Mutating a nanobody against a Streptomyces peptidase inhibitor

The target is a peptidase inhibitor from Streptomyces, possibly one domain of it: MRMRLFALLGATLIATLPLTTQTASAATRCASGKICTWQKADFGGTKHTYGKDNGCYPRSGRSVSNQSGKLITVYKDASCYGSHFDIKPGHYSDKTPWPVKSMAVWG

The starting binder is a nanobody, numbered sequentially along its chain: DVQLVESGGGLVQAGGSLGLSCAASGTISKFYIMGWYRQAPGKQREMVATSYTGGATDYADSAKGRFTISRDNAKNTVYLQMNSLKPEDTAVYYCNYLEFINRYGGKRYWGQGTQVTVSS

The two are predicted to dock like this:
């Protein structure tokens, strides 16, 4: 049986269980090749869209989508320092544990 | 490994200016950032200024409007111009280098520190 639910890349997240709330319209989330942050949790408030060049950047937000194809790390403090966690390619956080102040993009 | 050489510290009267520099040498990563931290006696080390990838900068609230960080990528050197210095700026200033080599973060390097003393 071919199932679209096994494709982890593309317009829909495909798994054995659909994450329908997590696969909301691509027009309202984050374009392929980009990294997006939102001021508020649940992809609310002011949205910022970024490219995927490696480095450390002063980027802020409370929800984050990583469609860059690269690993990223989001940090509580400036200078990519202190408390952090990773967001894998194609993944997102609908609410970070703290306001993000900086972000690393890895090659 | 990376070596950091700071210079430019010293004694200066309140209201004066001082410029710090820090040159990174050794095995320099393709991707890195540099910045300045300081530590006053009995205090924790704190960020003063950061030069991010792509040229963005950030400053501690206590430094905004008075300090300027700049970077010469060709020389792998970062500078801190400190104007309108106050006695509370007295501290050891440390250069910092952070490299990005894998998905587990990079290695952070520190200079030996340079003393800045601001007298009234």
């Amino acid at each position: 049986m071919r199932m679209r639910l096994f494709a982890l890349l593309g317009a829909t997240l495909i798994a054995t269980l659909p994450l329908t709330t997590q696969t909301a319209s691509a027009a309202t989330r984050c374009a392929s090749g980009k990294i997006c942050t939102w001021q508020k949790a649940d992809f609310g408030g002011t949205k910022h869209t970024y490219g995927k060049d490696n480095g450390c950047y002063p980027r802020s937000g409370r929800s984050v989508s990583n469609q860059s194809g690269k690993l990223i790390t989001v940090y509580k403090d400036a200078s990519c320092y202190g408390s952090h966690f990773d967001i894998k390619p194609g993944h997102y956080s609908d609410k970070t544990p703290w306001p993000v102040k900086s972000m690393a993009v890895w090659g | 490994d990376v070596q950091l050489v700071e210079s430019g510290g010293g004694l200066v009267q309140a209201g004066g200016s001082l410029g710090l520099s820090c040159a990174a040498s050794g095995t320099i990563s393709k991707f890195y950032i540099m910045g300045w931290y300081r530590q006053a006696p009995g205090k924790q080390r704190e960020m003063v200024a950061t030069s991010y990838t792509g040229g963005a900068t950030d400053y501690a609230d206590s430094a905004k409007g008075r300090f300027t960080i700049s970077r010469d990528n060709a020389k792998n050197t970062v500078y801190l111009q400190m104007n309108s210095l106050k006695p509370e700026d007295t501290a050891v200033y440390y250069c910092n280098y952070l490299e990005f080599i894998n998905r587990y973060g990079g290695k952070r390097y520190w200079g030996q520190g340079t003393q800045v003393t601001v007298s009234s």

Every structure and every effect on binding described here comes from computation, not experiment.

1. Do tyrosine in place of the binder's Phe100 and methionine in place of Gly105 disrupt association with the target? Both sit in the CDR3 loop, where Phe100 lies against target Gly55, Cys56, Ala104 and Trp106, and Gly105 grazes target Trp106. Yes, predicted association is disrupted, and the starting design remains the incumbent, the best so far. The mutant cannot be placed reliably on the target, so no contacts explain the loss.

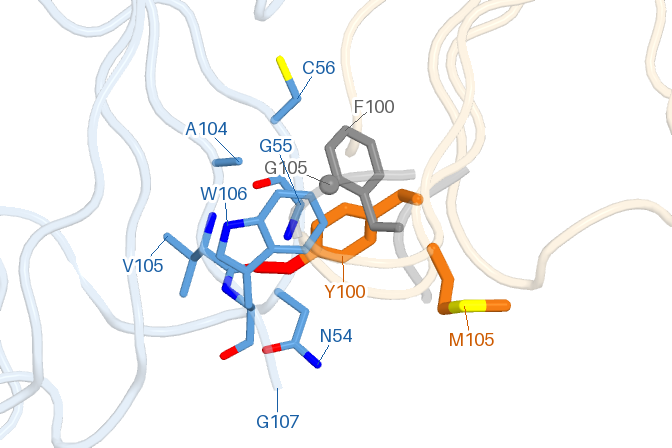
Tyr100 and Met105 near target Gly55, Cys56 and Trp106, with old side chains gray, new ones orange and target residues blue. Only one of the repeated predictions is pictured each time, with dashes for its possible hydrogen bonds; the text counts only contacts that most of the models share.

2. Do glutamine in place of Phe100, glycine in place of Asn102 and glutamate in place of Gly105 help, hurt or make no difference? The latter two old residues only brush target Trp106. They hurt predicted binding. The pose is again uncertain. Removing Phe100 may leave its patch uncovered, though the other mutations could equally be responsible.

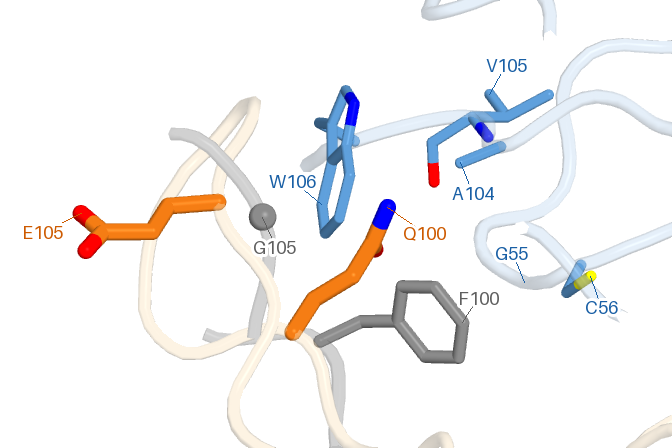
Gln100 and Glu105, overlaid on the incumbent's pose near target Cys56, Ala104 and Trp106.

3. Do serine in place of Ala56, lysine in place of Gly105 and leucine in place of Gly106 favour or disfavour binding? Ala56, in CDR2, rests on target Pro58, and both glycines skim target Trp106. They strongly favour predicted binding, and this mutant becomes the incumbent. Leu106 now lies against target Trp106, while Ser56 and Lys105 touch much what their predecessors did. Binder Thr50 loses its hydrogen bond to target Ser79. Covering an aromatic ring with leucine plausibly supplies the gain, but that mutation is not tested alone.

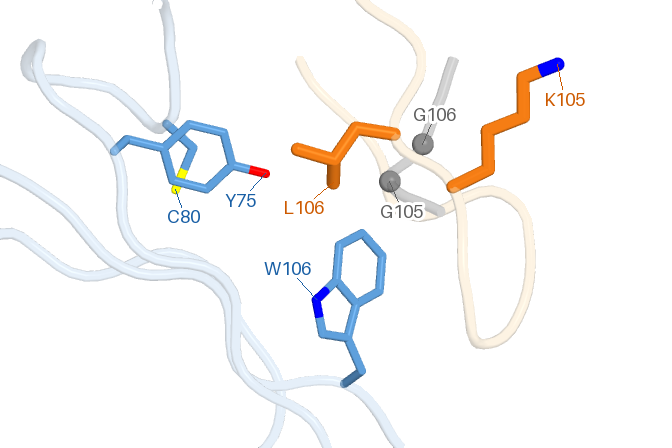
Leu106 and Lys105 near target Tyr75, Cys80 and Trp106.

4. Do tryptophan in place of Tyr32 and arginine in place of Phe100 tighten or loosen the modelled complex? Tyr32, in CDR1, has no lasting contact, while Phe100 covers the patch around target Cys56 and Trp106. They tighten it, and both are carried forward. Trp32 spans target Asn54, Gly55, Cys56 and Trp106, and Arg100 hydrogen-bonds to the backbone of target Gly107. Binder Tyr104 settles against target Trp106, and Thr50 regains its bond. The broad tryptophan ring seems to take over much of Phe100's job, freeing position 100 for a polar residue.

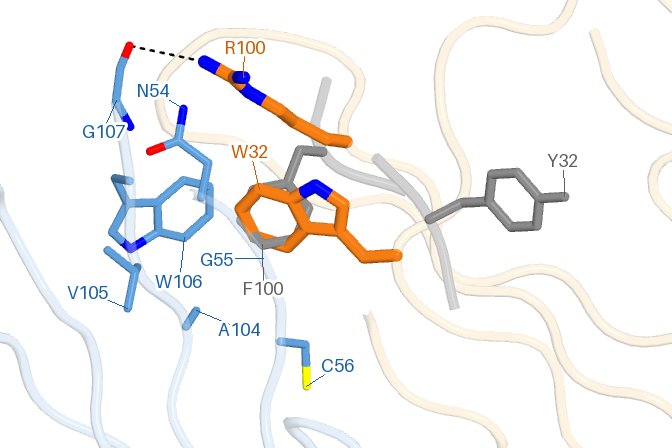
Trp32 and Arg100 near target Asn54, Cys56, Trp106 and Gly107.

5. Do glutamate in place of Tyr52, proline in place of Asp58 and lysine in place of Arg103 undermine what the incumbent does well? Tyr52, in CDR2, touches target Cys56, Tyr57, Pro58 and Ser79 and hydrogen-bonds to that serine's backbone. Asp58 grazes target Ala78, and Arg103 meets target Gly107. Yes, they severely undermine predicted binding, and no dependable pose emerges. Trading a well-seated ring for a charge is a likely cause, although proline could also distort the binder's backbone.

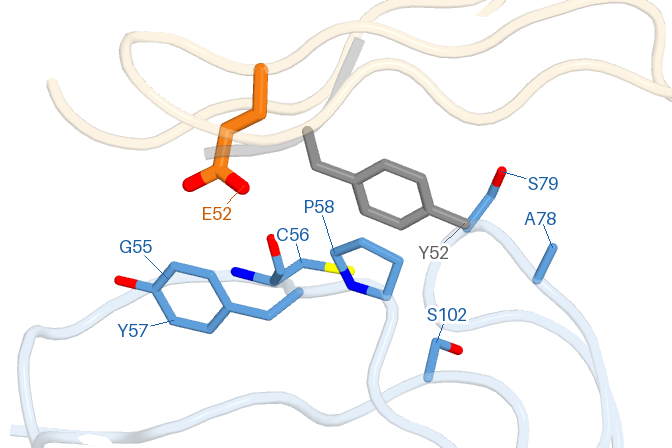
Glu52, overlaid on the incumbent's pose near target Tyr57, Pro58 and Ser79.

6. Do valine in place of Trp32 and leucine in place of Ser56 disrupt association? Trp32 reaches from target Asn54 to Trp106, and Ser56 touches target Pro58. Yes, predicted association is badly disrupted. Val32 reaches only target Cys56, while Leu56 keeps the proline contact. New contacts from binder Arg100 and Arg103 do not compensate. Valine is probably too small to cover the tryptophan's patch.

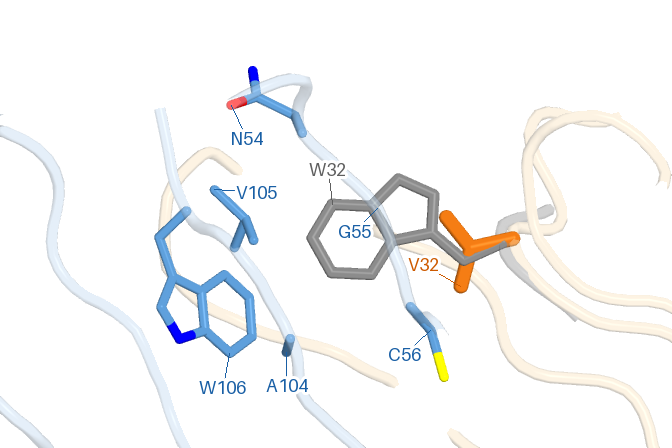
Val32 near target Asn54, Gly55, Cys56 and Trp106.

7. How do asparagine in place of Trp32, serine in place of Tyr52 and asparagine in place of Ser56 rate? The two old rings flank target Cys56, and Ser56 sits by target Pro58. They hurt predicted binding greatly. The model finds no convincing placement. Small polar side chains presumably cannot replace so much aromatic surface.

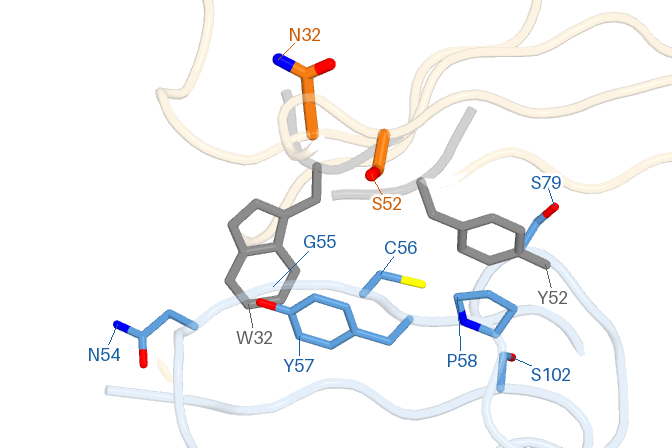
Ser52 and Asn32, overlaid on the incumbent's pose near target Gly55, Cys56, Tyr57 and Pro58.

8. Is binding favoured or disfavoured by histidine in place of Tyr52, aspartate in place of Ser56 and lysine in place of Arg100? The old residues touch target Cys56 to Pro58 and Ser79, target Pro58, and the target Gly107 backbone, respectively. Predicted binding is strongly disfavoured. His52 stays on target Cys56 to Pro58 and bonds to the Cys56 backbone, but misses Ser79. Asp56 keeps the proline contact, and Lys100 shifts to target Trp106. Binder Thr50 leaves target Ser79, and Thr53 loses its backbone pairing with target Cys56. Despite new contacts elsewhere, CDR2 appears less well seated, perhaps because histidine lacks tyrosine's reach.

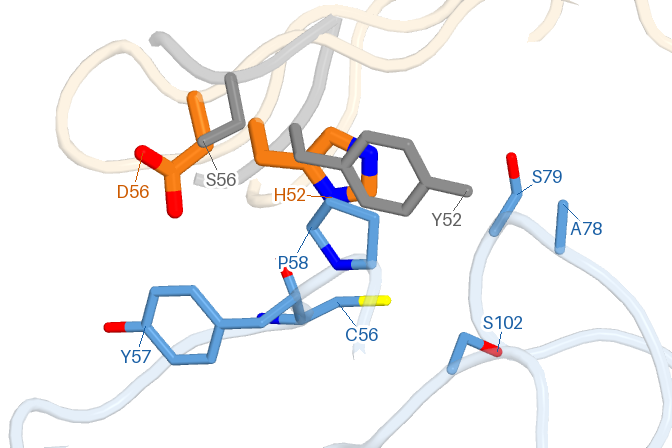
His52 and Asp56 near target Cys56, Pro58 and Ser79.

9. Does the modelled complex tighten or loosen with valine in place of Ile33 and aspartate in place of Gly54? Ile33, in CDR1, touches target Cys56 and Ser79, while Gly54, in CDR2, makes no consistent contact. It tightens, and this mutant becomes the incumbent. Val33 keeps only the Cys56 contact, and Asp54 leans on target Tyr57. Target Ser79 gains a hydrogen bond from binder Arg108 and loses the one from Thr50. The added contact may help, as may the room left by a smaller residue 33.

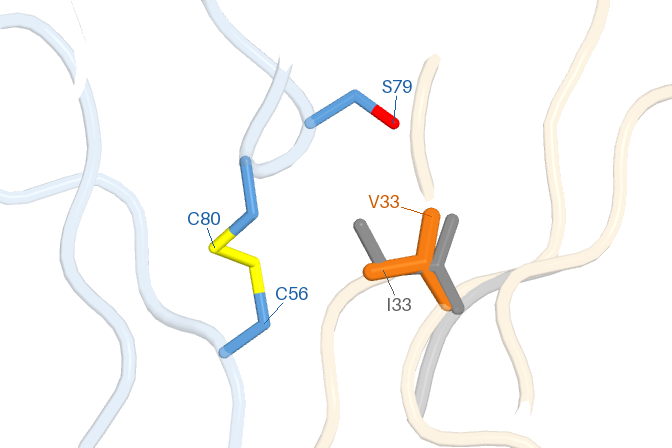
Val33 near target Cys56, Ser79 and Cys80.

10. Do phenylalanine in place of Trp32, histidine in place of Tyr52 and methionine in place of Arg103 undermine the incumbent's strengths? The old rings sit on either side of target Cys56, and Arg103 now just brushes target Trp106 and Gly107. Yes, predicted binding falls steeply. With no trustworthy pose, one can only infer that ring size and hydrogen bonding may matter beyond aromatic character.

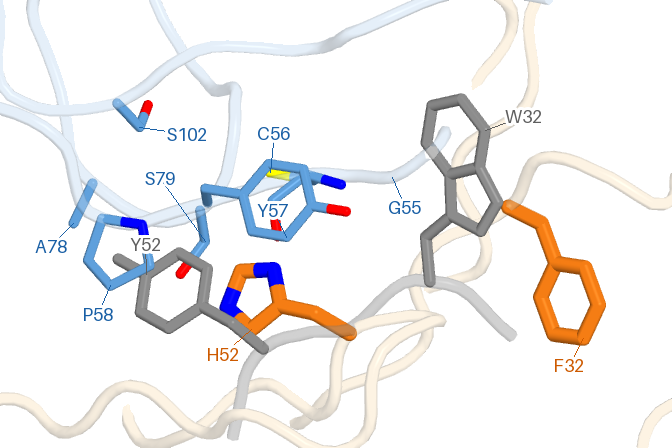
His52 and Phe32 near target Gly55, Cys56, Pro58 and Ser79.

11. Do tryptophan in place of Tyr104 and tyrosine in place of Leu106 disrupt association? Both old CDR3 residues press against target Trp106, and Tyr104 also meets target Leu71. Yes, predicted association is severely disrupted. Tyr106 keeps its contact and adds a hydrogen bond to target Tyr75, but Trp104 leaves target Leu71 and only skims Trp106. Binder Thr53 loses target Tyr57, and Arg108 loses its new bond to target Ser79. The bulkier pair may shift the binder, costing more than a hydrogen bond returns.

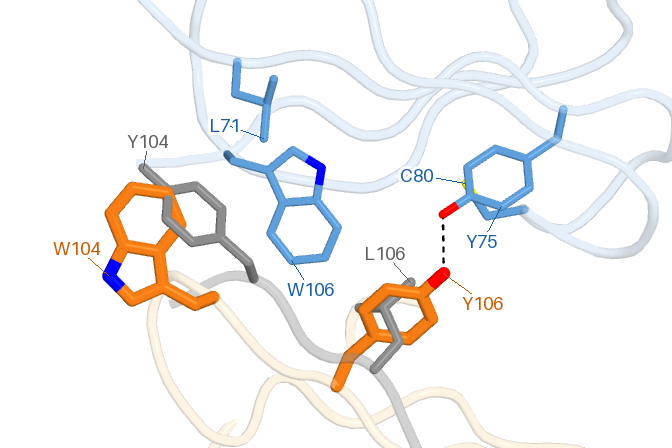
Tyr106 and Trp104 near target Leu71, Tyr75 and Trp106.

12. Are lysine in place of Tyr52 and isoleucine in place of Leu106 helpful, harmful or neutral? Tyr52 bridges target Pro58 and Ser79, and Leu106 rests on target Trp106. They are predicted to be very harmful, and the pose becomes uncertain. Isoleucine is the milder change, so the lost tyrosine is the likelier cause.

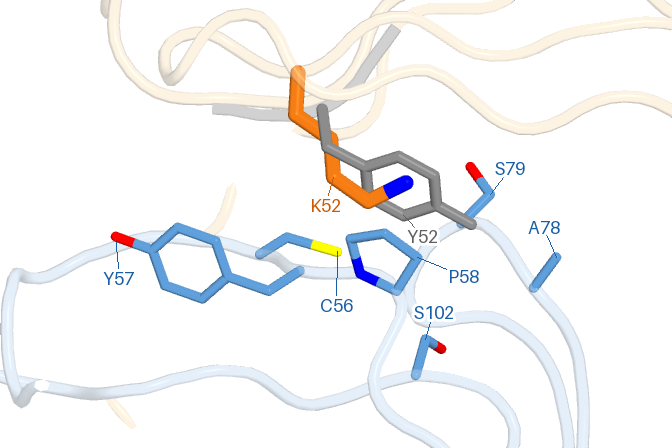
Lys52, overlaid on the incumbent's pose near target Tyr57, Pro58 and Ser79.

13. Do isoleucine in place of Thr50, asparagine in place of Arg100 and phenylalanine in place of Tyr104 favour or disfavour binding? Thr50 touches target Ser79, Arg100 bonds to target Gly107, and Tyr104 covers target Leu71 and Trp106. They do neither in the prediction, so the incumbent stays. Ile50 and Phe104 preserve the old contacts. Asn100 gives up the bond to target Gly107, but binder Arg103 forms one. The hydroxyls at positions 50 and 104 appear dispensable here.

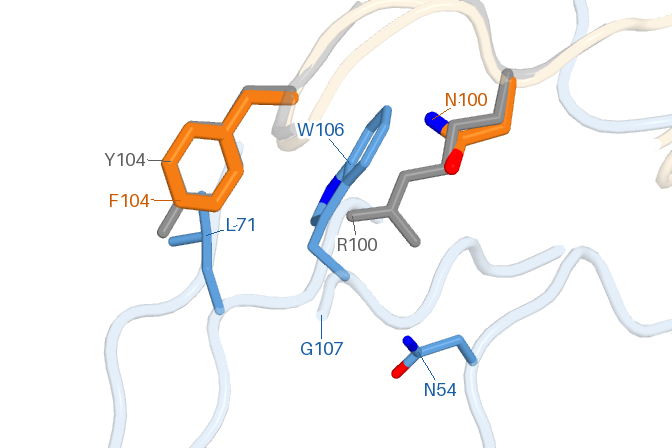
Phe104 and Asn100 near target Leu71, Trp106 and Gly107.

14. Do tyrosine in place of Val33 and methionine in place of Tyr104 tighten or loosen the modelled complex? Val33 meets target Cys56, and Tyr104 meets target Leu71 and Trp106. They loosen it greatly. Tyr33 touches target Ser79 instead of Cys56, while binder Thr50 loses its contact with that serine and Arg108 loses a bond to it. Met104 retains only target Leu71. Crowding at position 33 and poorer cover of target Trp106 may both contribute.

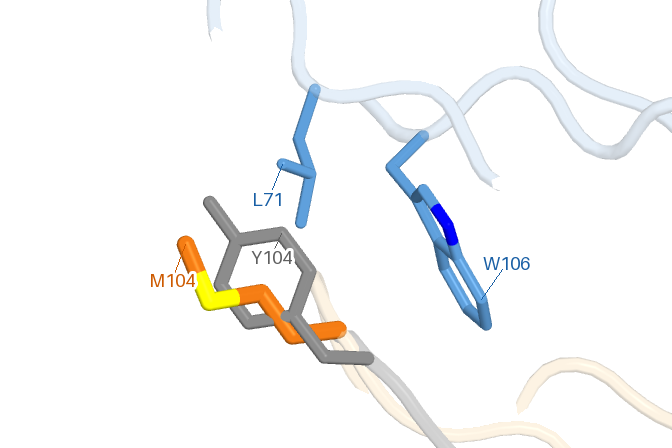
Met104 near target Leu71 and Trp106.

15. Do tryptophan in place of Asp54, leucine in place of Arg103 and methionine in place of Leu106 undermine the incumbent? Asp54 touches target Tyr57, Arg103 grazes target Trp106 and Gly107, and Leu106 lies on target Trp106. Yes, predicted binding weakens. Trp54 touches target Asp53 and Tyr57 and hydrogen-bonds to Tyr57 and the Asn54 backbone, while binder Thr53 loses target Tyr57. Leu103 and Met106 keep the old contacts. The richer interface does not explain the decline.

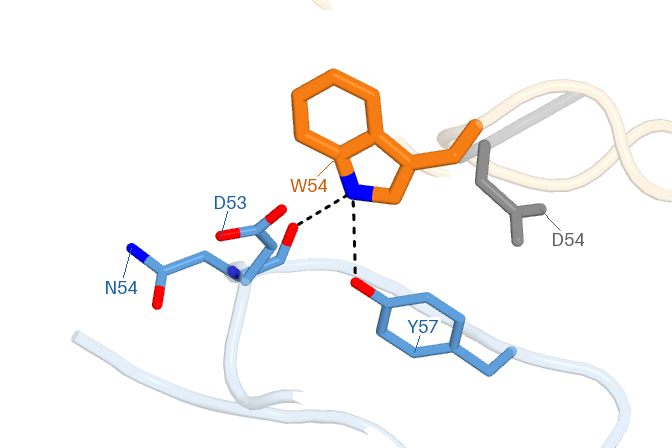
Trp54 near target Asp53, Asn54 and Tyr57.

16. Do serine in place of Val33, serine in place of Thr53 and isoleucine in place of Leu98 disrupt association? Val33 touches target Cys56, Thr53 bonds to that residue's backbone between target Gly55 and Tyr57, and Leu98 brushes target Ser79 and Cys80. Yes, predicted association is disrupted. Ser53 preserves the threonine's contacts, Ile98 reaches target Cys56, and Ser33 leaves it to bond with target Ser79. Losing nonpolar bulk beside the cysteine may be the cost.

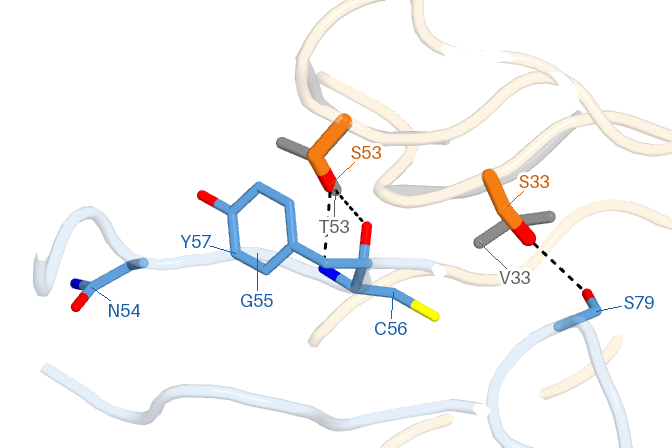
Ser53 and Ser33 near target Gly55, Cys56, Tyr57 and Ser79.

17. Do histidine in place of Arg100 and leucine in place of Tyr104 help, hurt or make no difference? Arg100 bonds to target Gly107, and Tyr104 spans target Leu71 and Trp106. They make little predicted difference, and the incumbent stays. His100 merely grazes target Trp106, while Leu104 keeps the tyrosine's partners. Position 104 apparently needs suitable hydrophobic cover more than a ring, and Arg100's bond seems expendable.

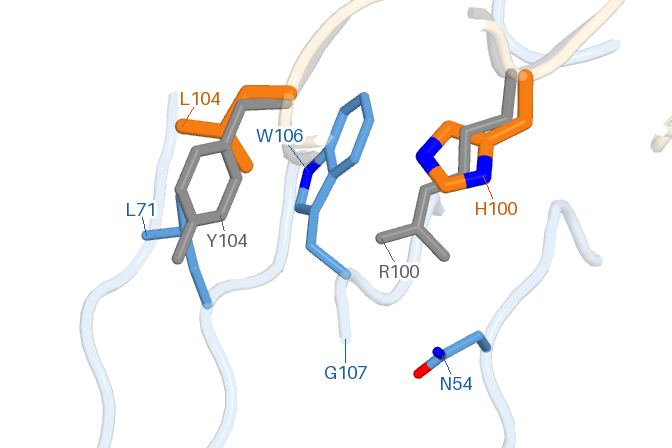
Leu104 and His100 near target Leu71, Trp106 and Gly107.

18. Do tyrosine in place of Asp58 and leucine in place of Arg103 favour or disfavour binding? Asp58 lightly touches target Ala78, as Arg103 does target Trp106 and Gly107. They disfavour predicted binding. Tyr58 makes no lasting contact, and Leu103 remains peripheral. These small contact changes leave the loss unexplained.

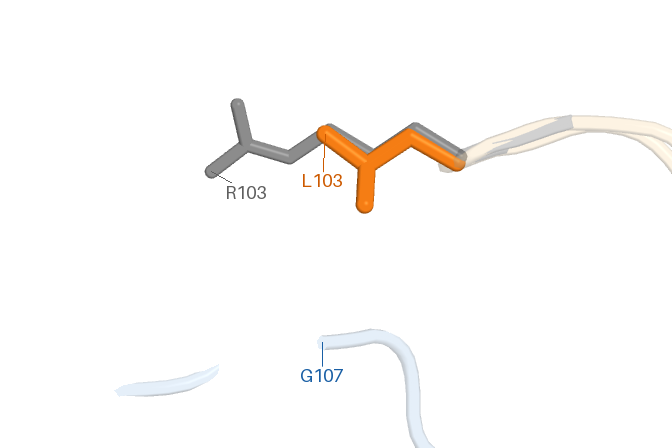
Leu103 near target Gly107.

The best design overall is mutant 9, which has a confidently modelled interface and is predicted to bind far better than the start. It carries Trp32, Val33, Asp54, Ser56, Arg100, Lys105 and Leu106: DVQLVESGGGLVQAGGSLGLSCAASGTISKFWVMGWYRQAPGKQREMVATSYTDGSTDYADSAKGRFTISRDNAKNTVYLQMNSLKPEDTAVYYCNYLERINRYKLKRYWGQGTQVTVSS

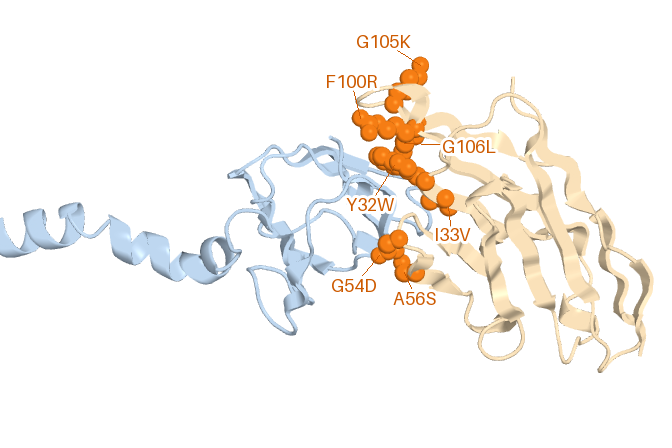
The whole final complex, with the target pale blue, the binder pale orange and side chains that differ from the start as orange spheres.

The predictions favour a binder that covers the target's Gly55 to Pro58 strand and its Trp106. That means tryptophan at binder position 32, tyrosine at 52 reaching across to target Ser79, and a compact nonpolar residue such as valine at 33. Binder Thr53 pairs with the target Cys56 backbone, Asp54 leans on target Tyr57, and Arg108 holds target Ser79 to Tyr81. Around target Trp106, they favour leucine at binder position 106 and tyrosine, phenylalanine or leucine at 104, which also meets target Leu71. With Trp32 present, position 100 accepts arginine, asparagine or histidine.

Although every mutation is tested in combination, the predictions argue against shrinking Trp32, replacing Tyr52, enlarging residue 33 or putting bulkier rings at both 104 and 106. Mutants that replace Arg103 also all fare worse, for unclear reasons. An extra hydrogen bond is no assurance of better predicted binding, especially when it comes with a loss of established contacts.